Nanobody mutations against an Acetobacteraceae protein domain

The nanobody covers a largely helical surface of its target, where small nonpolar side chains and tryptophan lie among charged residues and adjoining loops. The target is a large polyvalent protein associated domain-containing protein from Acetobacteraceae. All structures here are modeled, so every effect on binding is a prediction, not a measurement.

Target sequence: MAQEAEMEAIASLRSDPAWASLIQSDTGDGTIAAKNIRALLKTSFPETKFSVRKLHYGTLKVTWEAGPTRDAVCAVTSRFASGTYDAHTDCHGSCLTPWMRVFGHADHIFLSRG

Starting binder: EVQLVESGGGLVQPGGSLRLSCAASGFSIKSVLGIGWVRRAPGKGEELVARIEVAVNITSYADSVKGRFTISADISKNTAYLQMNSLRVEDTAVYYCAKGDPKYGFVLGLIDYWGQGTLVTVSS

In silico complex, binder last:
Amino acid sequence: MAQEAEMEAIASLRSDPAWASLIQSDTGDGTIAAKNIRALLKTSFPETKFSVRKLHYGTLKVTWEAGPTRDAVCAVTSRFASGTYDAHTDCHGSCLTPWMRVFGHADHIFLSRG
Amino acid sequence: EVQLVESGGGLVQPGGSLRLSCAASGFSIKSVLGIGWVRRAPGKGEELVARIEVAVNITSYADSVKGRFTISADISKNTAYLQMNSLRVEDTAVYYCAKGDPKYGFVLGLIDYWGQGTLVTVSS
């Protein structure tokens, strides 16, 4: 059942030590997602400085000047974005994934490599 | 079409080494929520052996294999590898490459696609 699969995936994410440094919260305003995105970008690209800003409710902008490609950064950030095309493997009437329910989300995340 | 093509299994003595390969097609290993290995020993259930999330550079291992097995990826070949060292009889199993679900990630029982399996036999 999709509901049992979702509950199992959520429980697995909450207890996985790989994500112990991330903040757990089921919120969509973008604040928690932004904090977690900063943490993952720091781990993934430690030599690159990123700005992760909440533009308004549910909308984030990630900027950096040099270093990783836009695609490489997108691979980190896209799991937090409920409004992306990659999130449309959805259940009926919902776009939120287990990741988003555990670690937060935003509707949109814009990437700008300056 | 998603495909996972495994290779590298075989017969090896205790203390020996093998390297398993999983060549992926139909998706990029850098953009999935995990690729790795699940093993099934005769008469036993499935065990998550190792996984890698390439985008965030995260690896994880079953306690039974930590320090002996290493998972890695070659993005240019779209291939994941499992280096298995200091093999023990207890490592004897069919090893399946597995792709995590795009919604649920790499969770046993929720795997999106499986490879055909490759037999690893550790025996004198």
């Amino acid at each position: 059942m999709a509901q049992e699969a979702e509950m199992e995936a959520i429980a697995s994410l909450r207890s996985d030590p790989a994500w112990a440094s991330l903040i757990q919260s089921d919120t969509g305003d973008g604040t928690i997602a932004a904090k977690n995105i900063r943490a993952l970008l720091k781990t993934s690209f430690p030599e690159t400085k990123f700005s992760v800003r909440k533009l308004h409710y549910g909308t984030l902008k990630v900027t950096w000047e040099a270093g990783p490609t836009r695609d490489a950064v997108c691979a980190v950030t896209s799991r937090f974005a409920s409004g992306t095309y990659d999130a449309h493997t959805d259940c009926h009437g919902s776009c939120l994934t287990p990741w988003m329910r555990v670690f937060g989300h935003a509707d949109h995340i814009f990437l700008s490599r300056g | 079409e998603v495909q996972l093509v495994e290779s590298g299994g075989g017969l090896v003595q205790p203390g020996g080494s093998l390297r398993l390969s999983c060549a992926a097609s139909g998706f990029s290993i850098k953009s999935v929520l995990g690729i790795g290995w699940v093993r099934r020993a005769p008469g036993k259930g499935e065990e998550l052996v190792a996984r890698i999330e390439v985008a965030v550079n995260i690896t994880s291992y079953a306690d039974s294999v930590k320090g002996r097995f290493t998972i890695s990826a070659d993005i240019s070949k779209n291939t994941a590898y499992l280096q298995m060292n200091s093999l023990r009889v207890e490592d004897t199993a069919v090893y399946y490459c597995a792709k995590g679900d795009p919604k649920y990630g790499f969770v046993l029982g929720l795997i999106d696609y499986w490879g055909q399996g490759t037999l690893v036999t550790v025996s004198s």

Numbering runs sequentially along each chain and follows no antibody scheme. Mutations are always in the binder, and each round starts from the best design so far, the parent sequence.

Round 1. Y104F changes a CDR3 tyrosine that rests against target Ala5, Glu6, Ala9 and Pro98. The thing to know about Y104F is that it greatly weakens the predicted interaction. No reliable pose emerges, leaving it unclear why removing a hydroxyl costs so much.

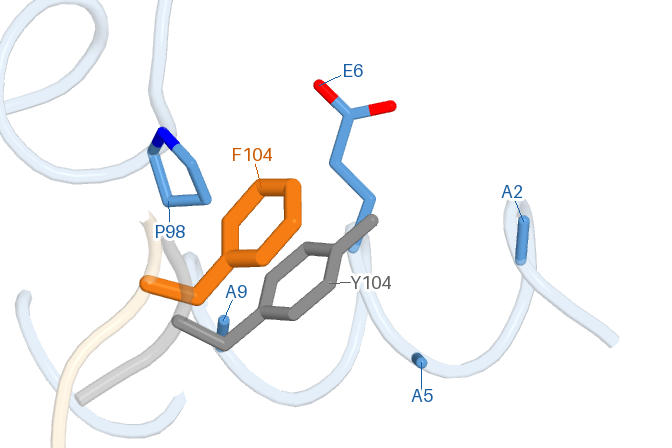
Y104F, with the old side chain in gray, the new in orange, and target Ala5, Glu6, Ala9 and Pro98 in blue. Dashes in these pictures mark polar contacts in a single prediction; a bond that most other predictions lack is treated as absent in the text.

Round 2. K30L, V56I and K103G come together: Lys30 grazes target Ala75, Val56 meets target Trp19 and Val76, and Lys103 lies along target Thr97 and Pro98. They yield a binder predicted to grip less firmly than the parent sequence. Its placement is uncertain, and no single mutation can be blamed.

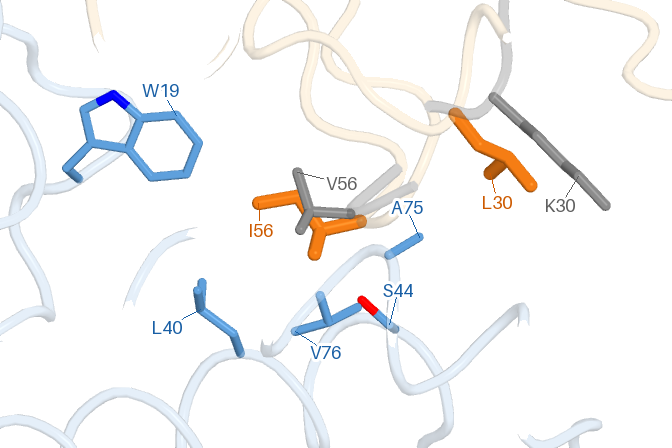
V56I and K30L with target Trp19, Ala75 and Val76.

Round 3. P102D replaces a CDR3 proline that only brushes target Thr89. Binding drops sharply, per model. No dependable complex results; the proline may matter more for loop shape than for contact.

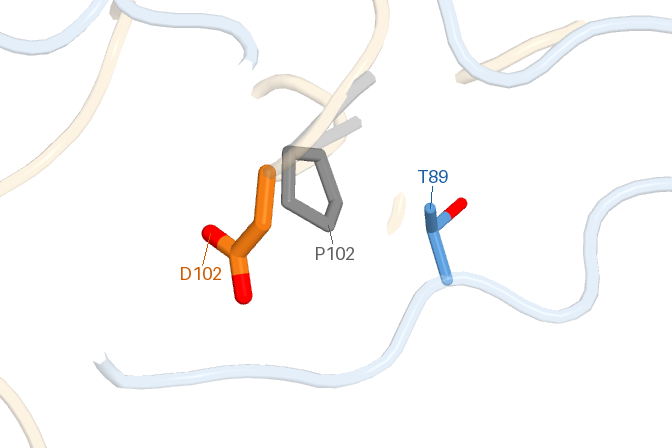
P102D beside target Thr89.

Round 4. Y104R puts a charge where tyrosine covers target Ala5, Glu6, Ala9 and Pro98. The key point is that it severely weakens the computed interaction. The pose is unresolved, but arginine may suit this mostly nonpolar patch poorly despite the glutamate.

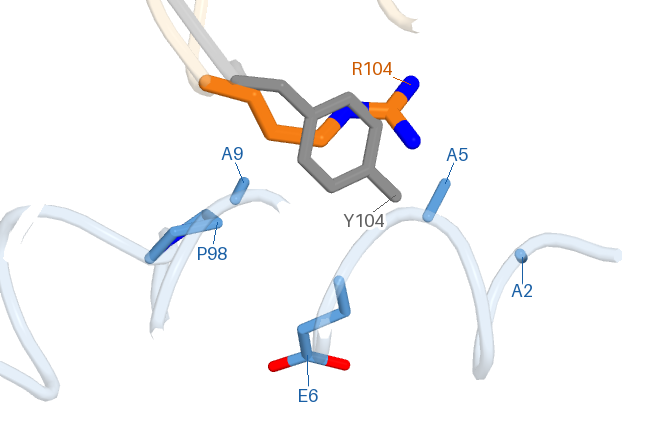
Y104R laid onto the earlier design's pose, with target Ala5, Glu6, Ala9 and Pro98.

Round 5. I58L moves the branch point of a CDR2 side chain touching target Trp19. The resulting binder is expected to grip far less firmly than the parent sequence. It finds no convincing position, and since the two residues are similarly hydrophobic, shape probably matters here.

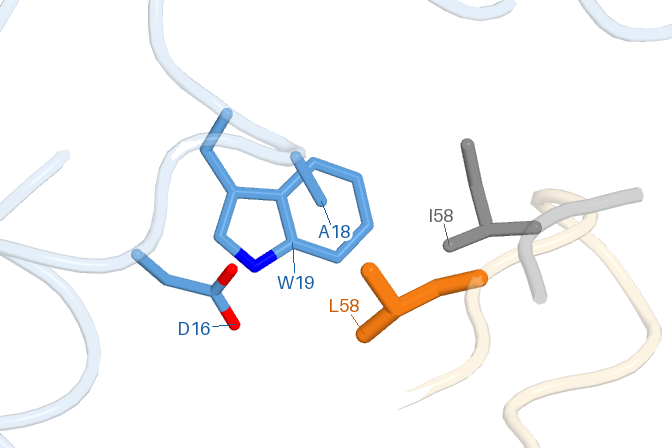
I58L with target Asp16, Ala18 and Trp19.

Round 6. I58R, V107G and L110F alter residues touching, respectively, target Trp19, Ser12, and Ala5 with Glu8. Modeled binding falls steeply. There is no trustworthy pose, and the mutations' effects cannot be separated.

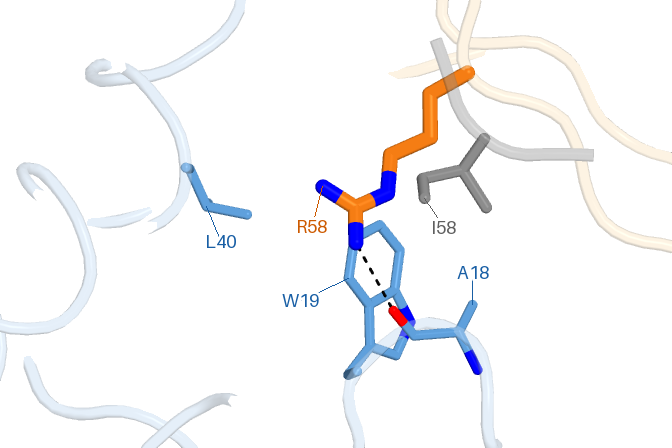
I58R with target Ala18, Trp19 and Leu40.

Round 7. K30R exchanges the CDR1 lysine that skims target Ala75. What matters is that it strengthens the predicted interaction, and it enters the parent sequence. Arg30 lies against target Ala72 and Ala75, while binder Ile58 picks up target Ala18. Fuller coverage of the helix may explain the gain, as no new salt bridge appears.

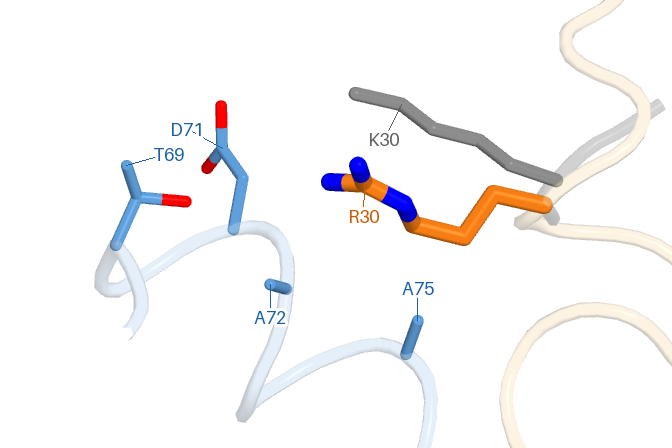
K30R with target Thr69, Asp71, Ala72 and Ala75.

Round 8. R30W, E53W and I58F introduce aromatic rings. Arg30 covers target Ala72 and Ala75, Glu53 touches target Trp19 and pairs with target Arg79, and Ile58 meets target Ala18 and Trp19. The variant's predicted grip is much looser than that of the parent sequence. No clear pose forms; crowding and loss of the salt bridge are both plausible causes.

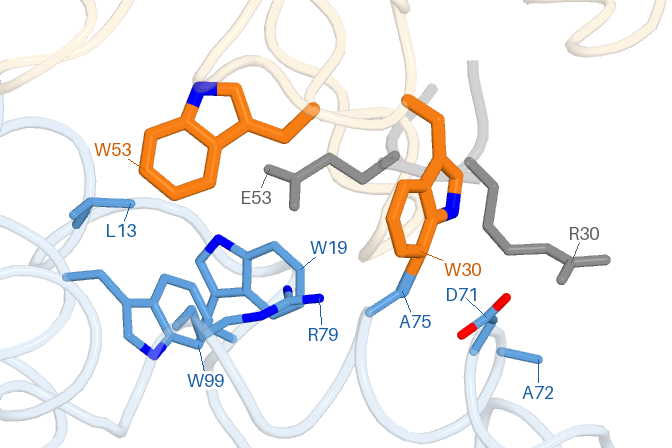
R30W and E53W with target Trp19, Ala72, Ala75 and Arg79.

Round 9. A55M enlarges a CDR2 alanine that touches target Ala75 and hydrogen-bonds through its backbone to target Ser44. Binding drops heavily, per model. The binder cannot be placed reliably, perhaps because methionine lacks room against the helix.

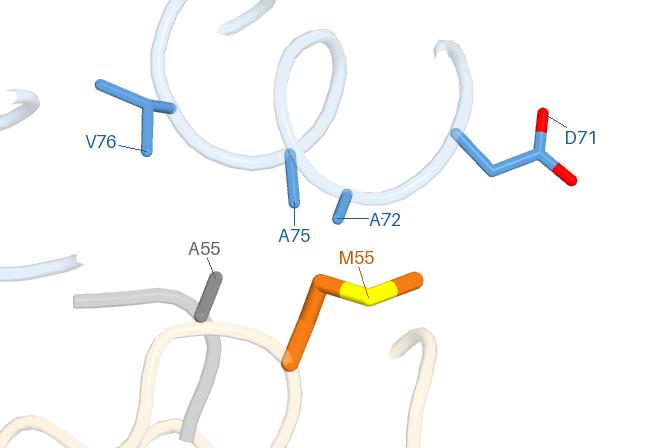
A55M with target Asp71, Ala72, Ala75 and Val76.

Round 10. R30L removes the charge from the side chain covering target Ala72 and Ala75. The finding is that it leaves the predicted interaction about the same, so Arg30 stays. Leucine keeps only the Ala75 contact, suggesting that nonpolar packing can serve here without a positive charge.

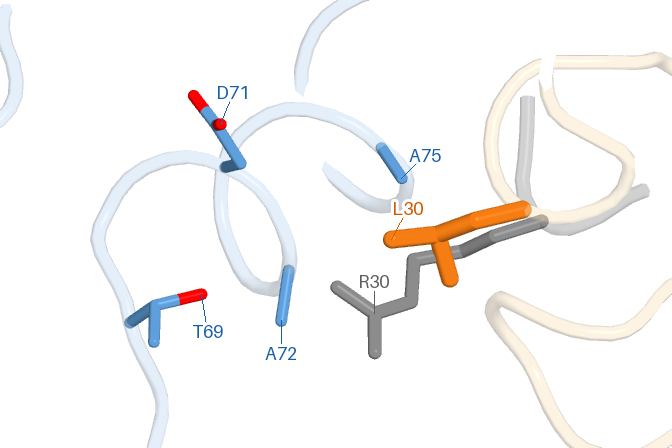
R30L with target Thr69, Asp71, Ala72 and Ala75.

Round 11. V56L lengthens a side chain nestled among target Trp19, Leu40 and Val76. It yields a binder computed to hold less firmly than the parent sequence. Leucine retains those neighbors and adds target Arg79, so the contacts do not explain the loss; valine may simply fit the space better.

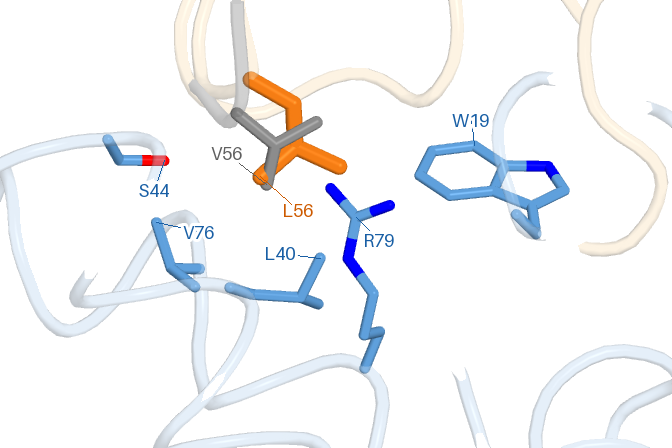
V56L with target Trp19, Leu40, Val76 and Arg79.

Round 12. Y104M substitutes a flexible chain for the ring over target Ala5, Glu6, Ala9 and Pro98. Binding holds roughly steady, per model, and Tyr104 stays. Methionine keeps all but Ala5; binder Leu33 gains target Arg79, and binder Lys103 loses target Pro98. Neither ring nor hydroxyl seems essential, which leaves the phenylalanine result unexplained.

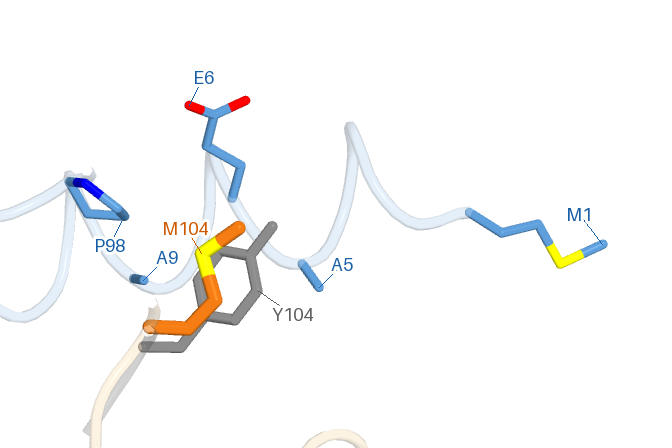
Y104M with target Ala5, Glu6, Ala9 and Pro98.

Round 13. K103R changes the CDR3 lysine lying along target Thr97 and Pro98. The thing to note is that it greatly strengthens the predicted interaction, and it is carried forward. Arg103 keeps both contacts, forms a salt bridge with target Glu6 and hydrogen-bonds to the backbone of target Leu96. Its guanidinium group probably helps by engaging helix and loop at once. Binder Val107 and Leu110 gain contact with target Glu8, while binder Ile58 loses target Ala18.

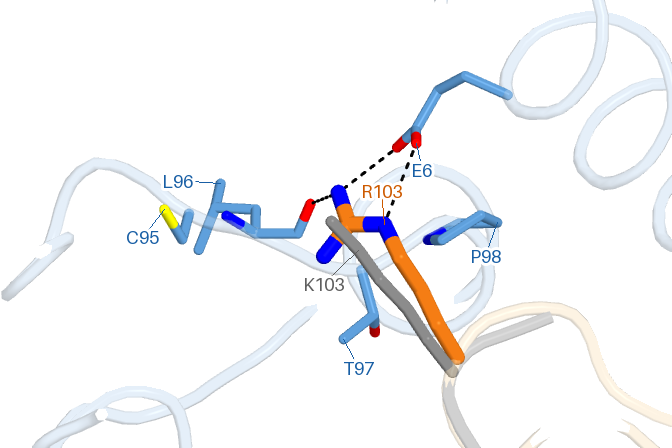
K103R with target Glu6, Leu96, Thr97 and Pro98.

Round 14. R51W, I58A and G109N are combined: Arg51 pairs with target Asp16, Ile58 touches target Trp19, and Gly109 has no lasting partner. This binder is predicted to grip far more weakly than the parent sequence. Its pose is unsettled; losing the salt bridge or the tryptophan packing could contribute.

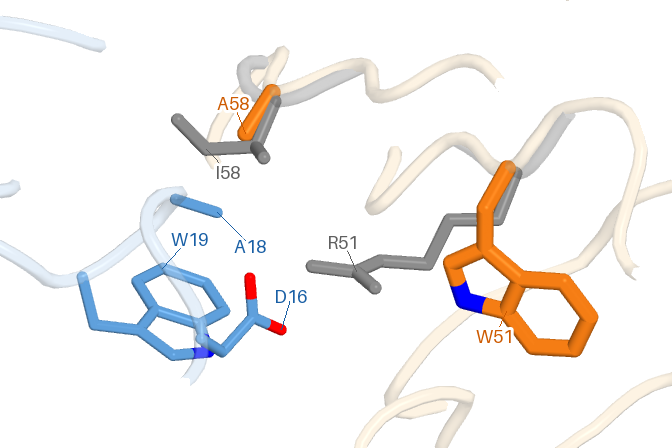
R51W and I58A laid onto the earlier design's pose, with target Asp16, Ala18 and Trp19.

Round 15. L33F, E53D and D101N are combined: Leu33 grazes target Arg79, Glu53 pairs with that arginine and touches target Trp19, and Asp101 makes no consistent contact. Binding rises, per model, and all three join the parent sequence. Phe33 reaches target Leu13 and Trp99, Asp53 preserves the glutamate's interactions, and Asn101 remains unengaged. Binder Val32 gains target Arg79, while binder Tyr104 and Leu110 lose target Pro98 and Glu8, respectively. The new hydrophobic packing is a plausible cause, but no mutation is tested alone.

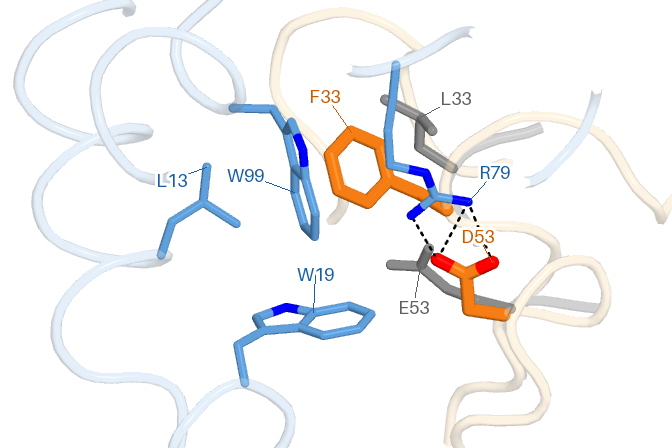
E53D and L33F with target Leu13, Trp19, Arg79 and Trp99.

Round 16. R30E reverses the charge over target Ala72 and Ala75. The upshot is a weaker predicted interaction, so Arg30 stays. Glu30 touches only Ala75; contact with target Arg79 shifts from binder Val32 to Phe33, and binder Tyr104 and Leu110 regain target Pro98 and Glu8. Because leucine also gives up Ala72 without evident cost, repulsion from nearby target Asp71 is a likelier reason than lost packing.

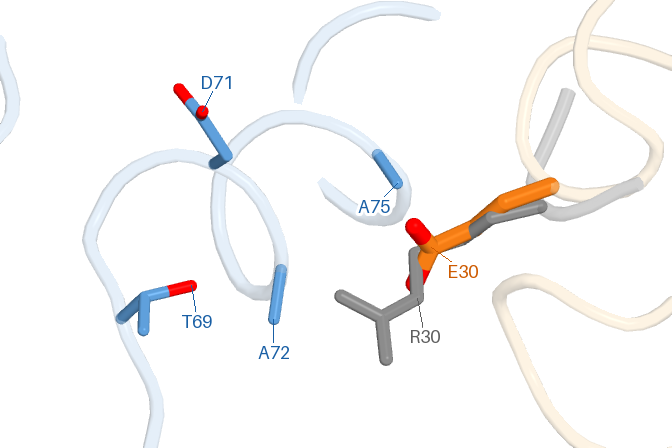
R30E with target Thr69, Asp71, Ala72 and Ala75.

Round 17. F33N, R51I and V56A come together. Phe33 meets target Leu13 and Trp99, and Arg51 pairs with target Asp16. Val56 sits among target Trp19, Leu40, Val76 and Arg79, its backbone hydrogen-bonded to target Ser44. The resulting binder is expected to hold much less firmly than the parent sequence. No credible pose remains, possibly because nonpolar packing and a salt bridge are removed together.

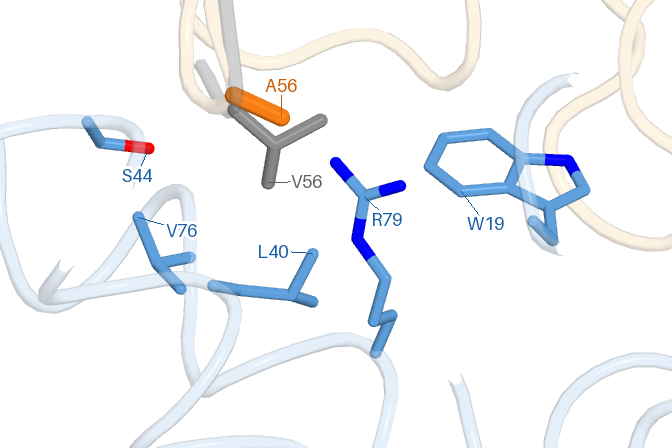
V56A laid onto the earlier design's pose, with target Trp19, Leu40, Ser44, Val76 and Arg79.

The best design is that of round 15, carrying K30R, L33F, E53D, D101N and K103R. It has a confidently modeled interface and is predicted to bind far better than the starting binder.

Final binder: EVQLVESGGGLVQPGGSLRLSCAASGFSIRSVFGIGWVRRAPGKGEELVARIDVAVNITSYADSVKGRFTISADISKNTAYLQMNSLRVEDTAVYYCAKGNPRYGFVLGLIDYWGQGTLVTVSS

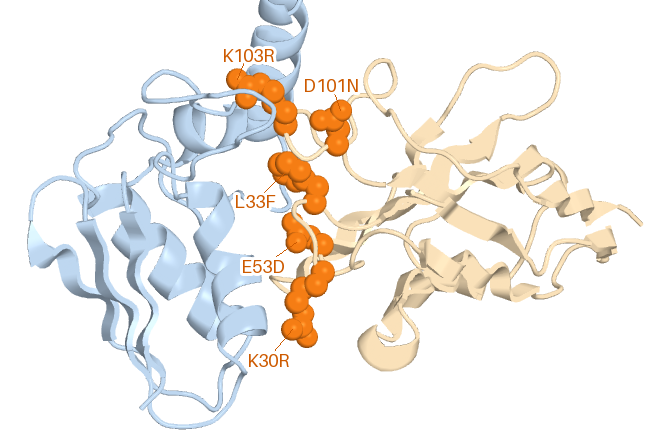
The whole final complex, with the target pale blue, the binder pale orange, and side chains that differ from the start as orange spheres.

The predictions favor arginine at binder position 103, linking target Glu6 to the Leu96 backbone, with tyrosine or methionine at 104. In CDR2 they favor closely fitted nonpolar residues: Ala55 against target Ala75, and Val56 and Ile58 around target Trp19. Binder Arg51 and an acid at 53 complement target Asp16 and Arg79, although neither salt bridge is tested alone. In CDR1, arginine or leucine suits position 30, and Phe33 against target Leu13 and Trp99 is supported only as part of a combination.

The predictions argue against an acid at binder position 30, methionine at 55, leucine at 56 or 58, aspartate in place of Pro102, and phenylalanine or arginine at 104. On this surface, even closely related side chains should not be assumed interchangeable.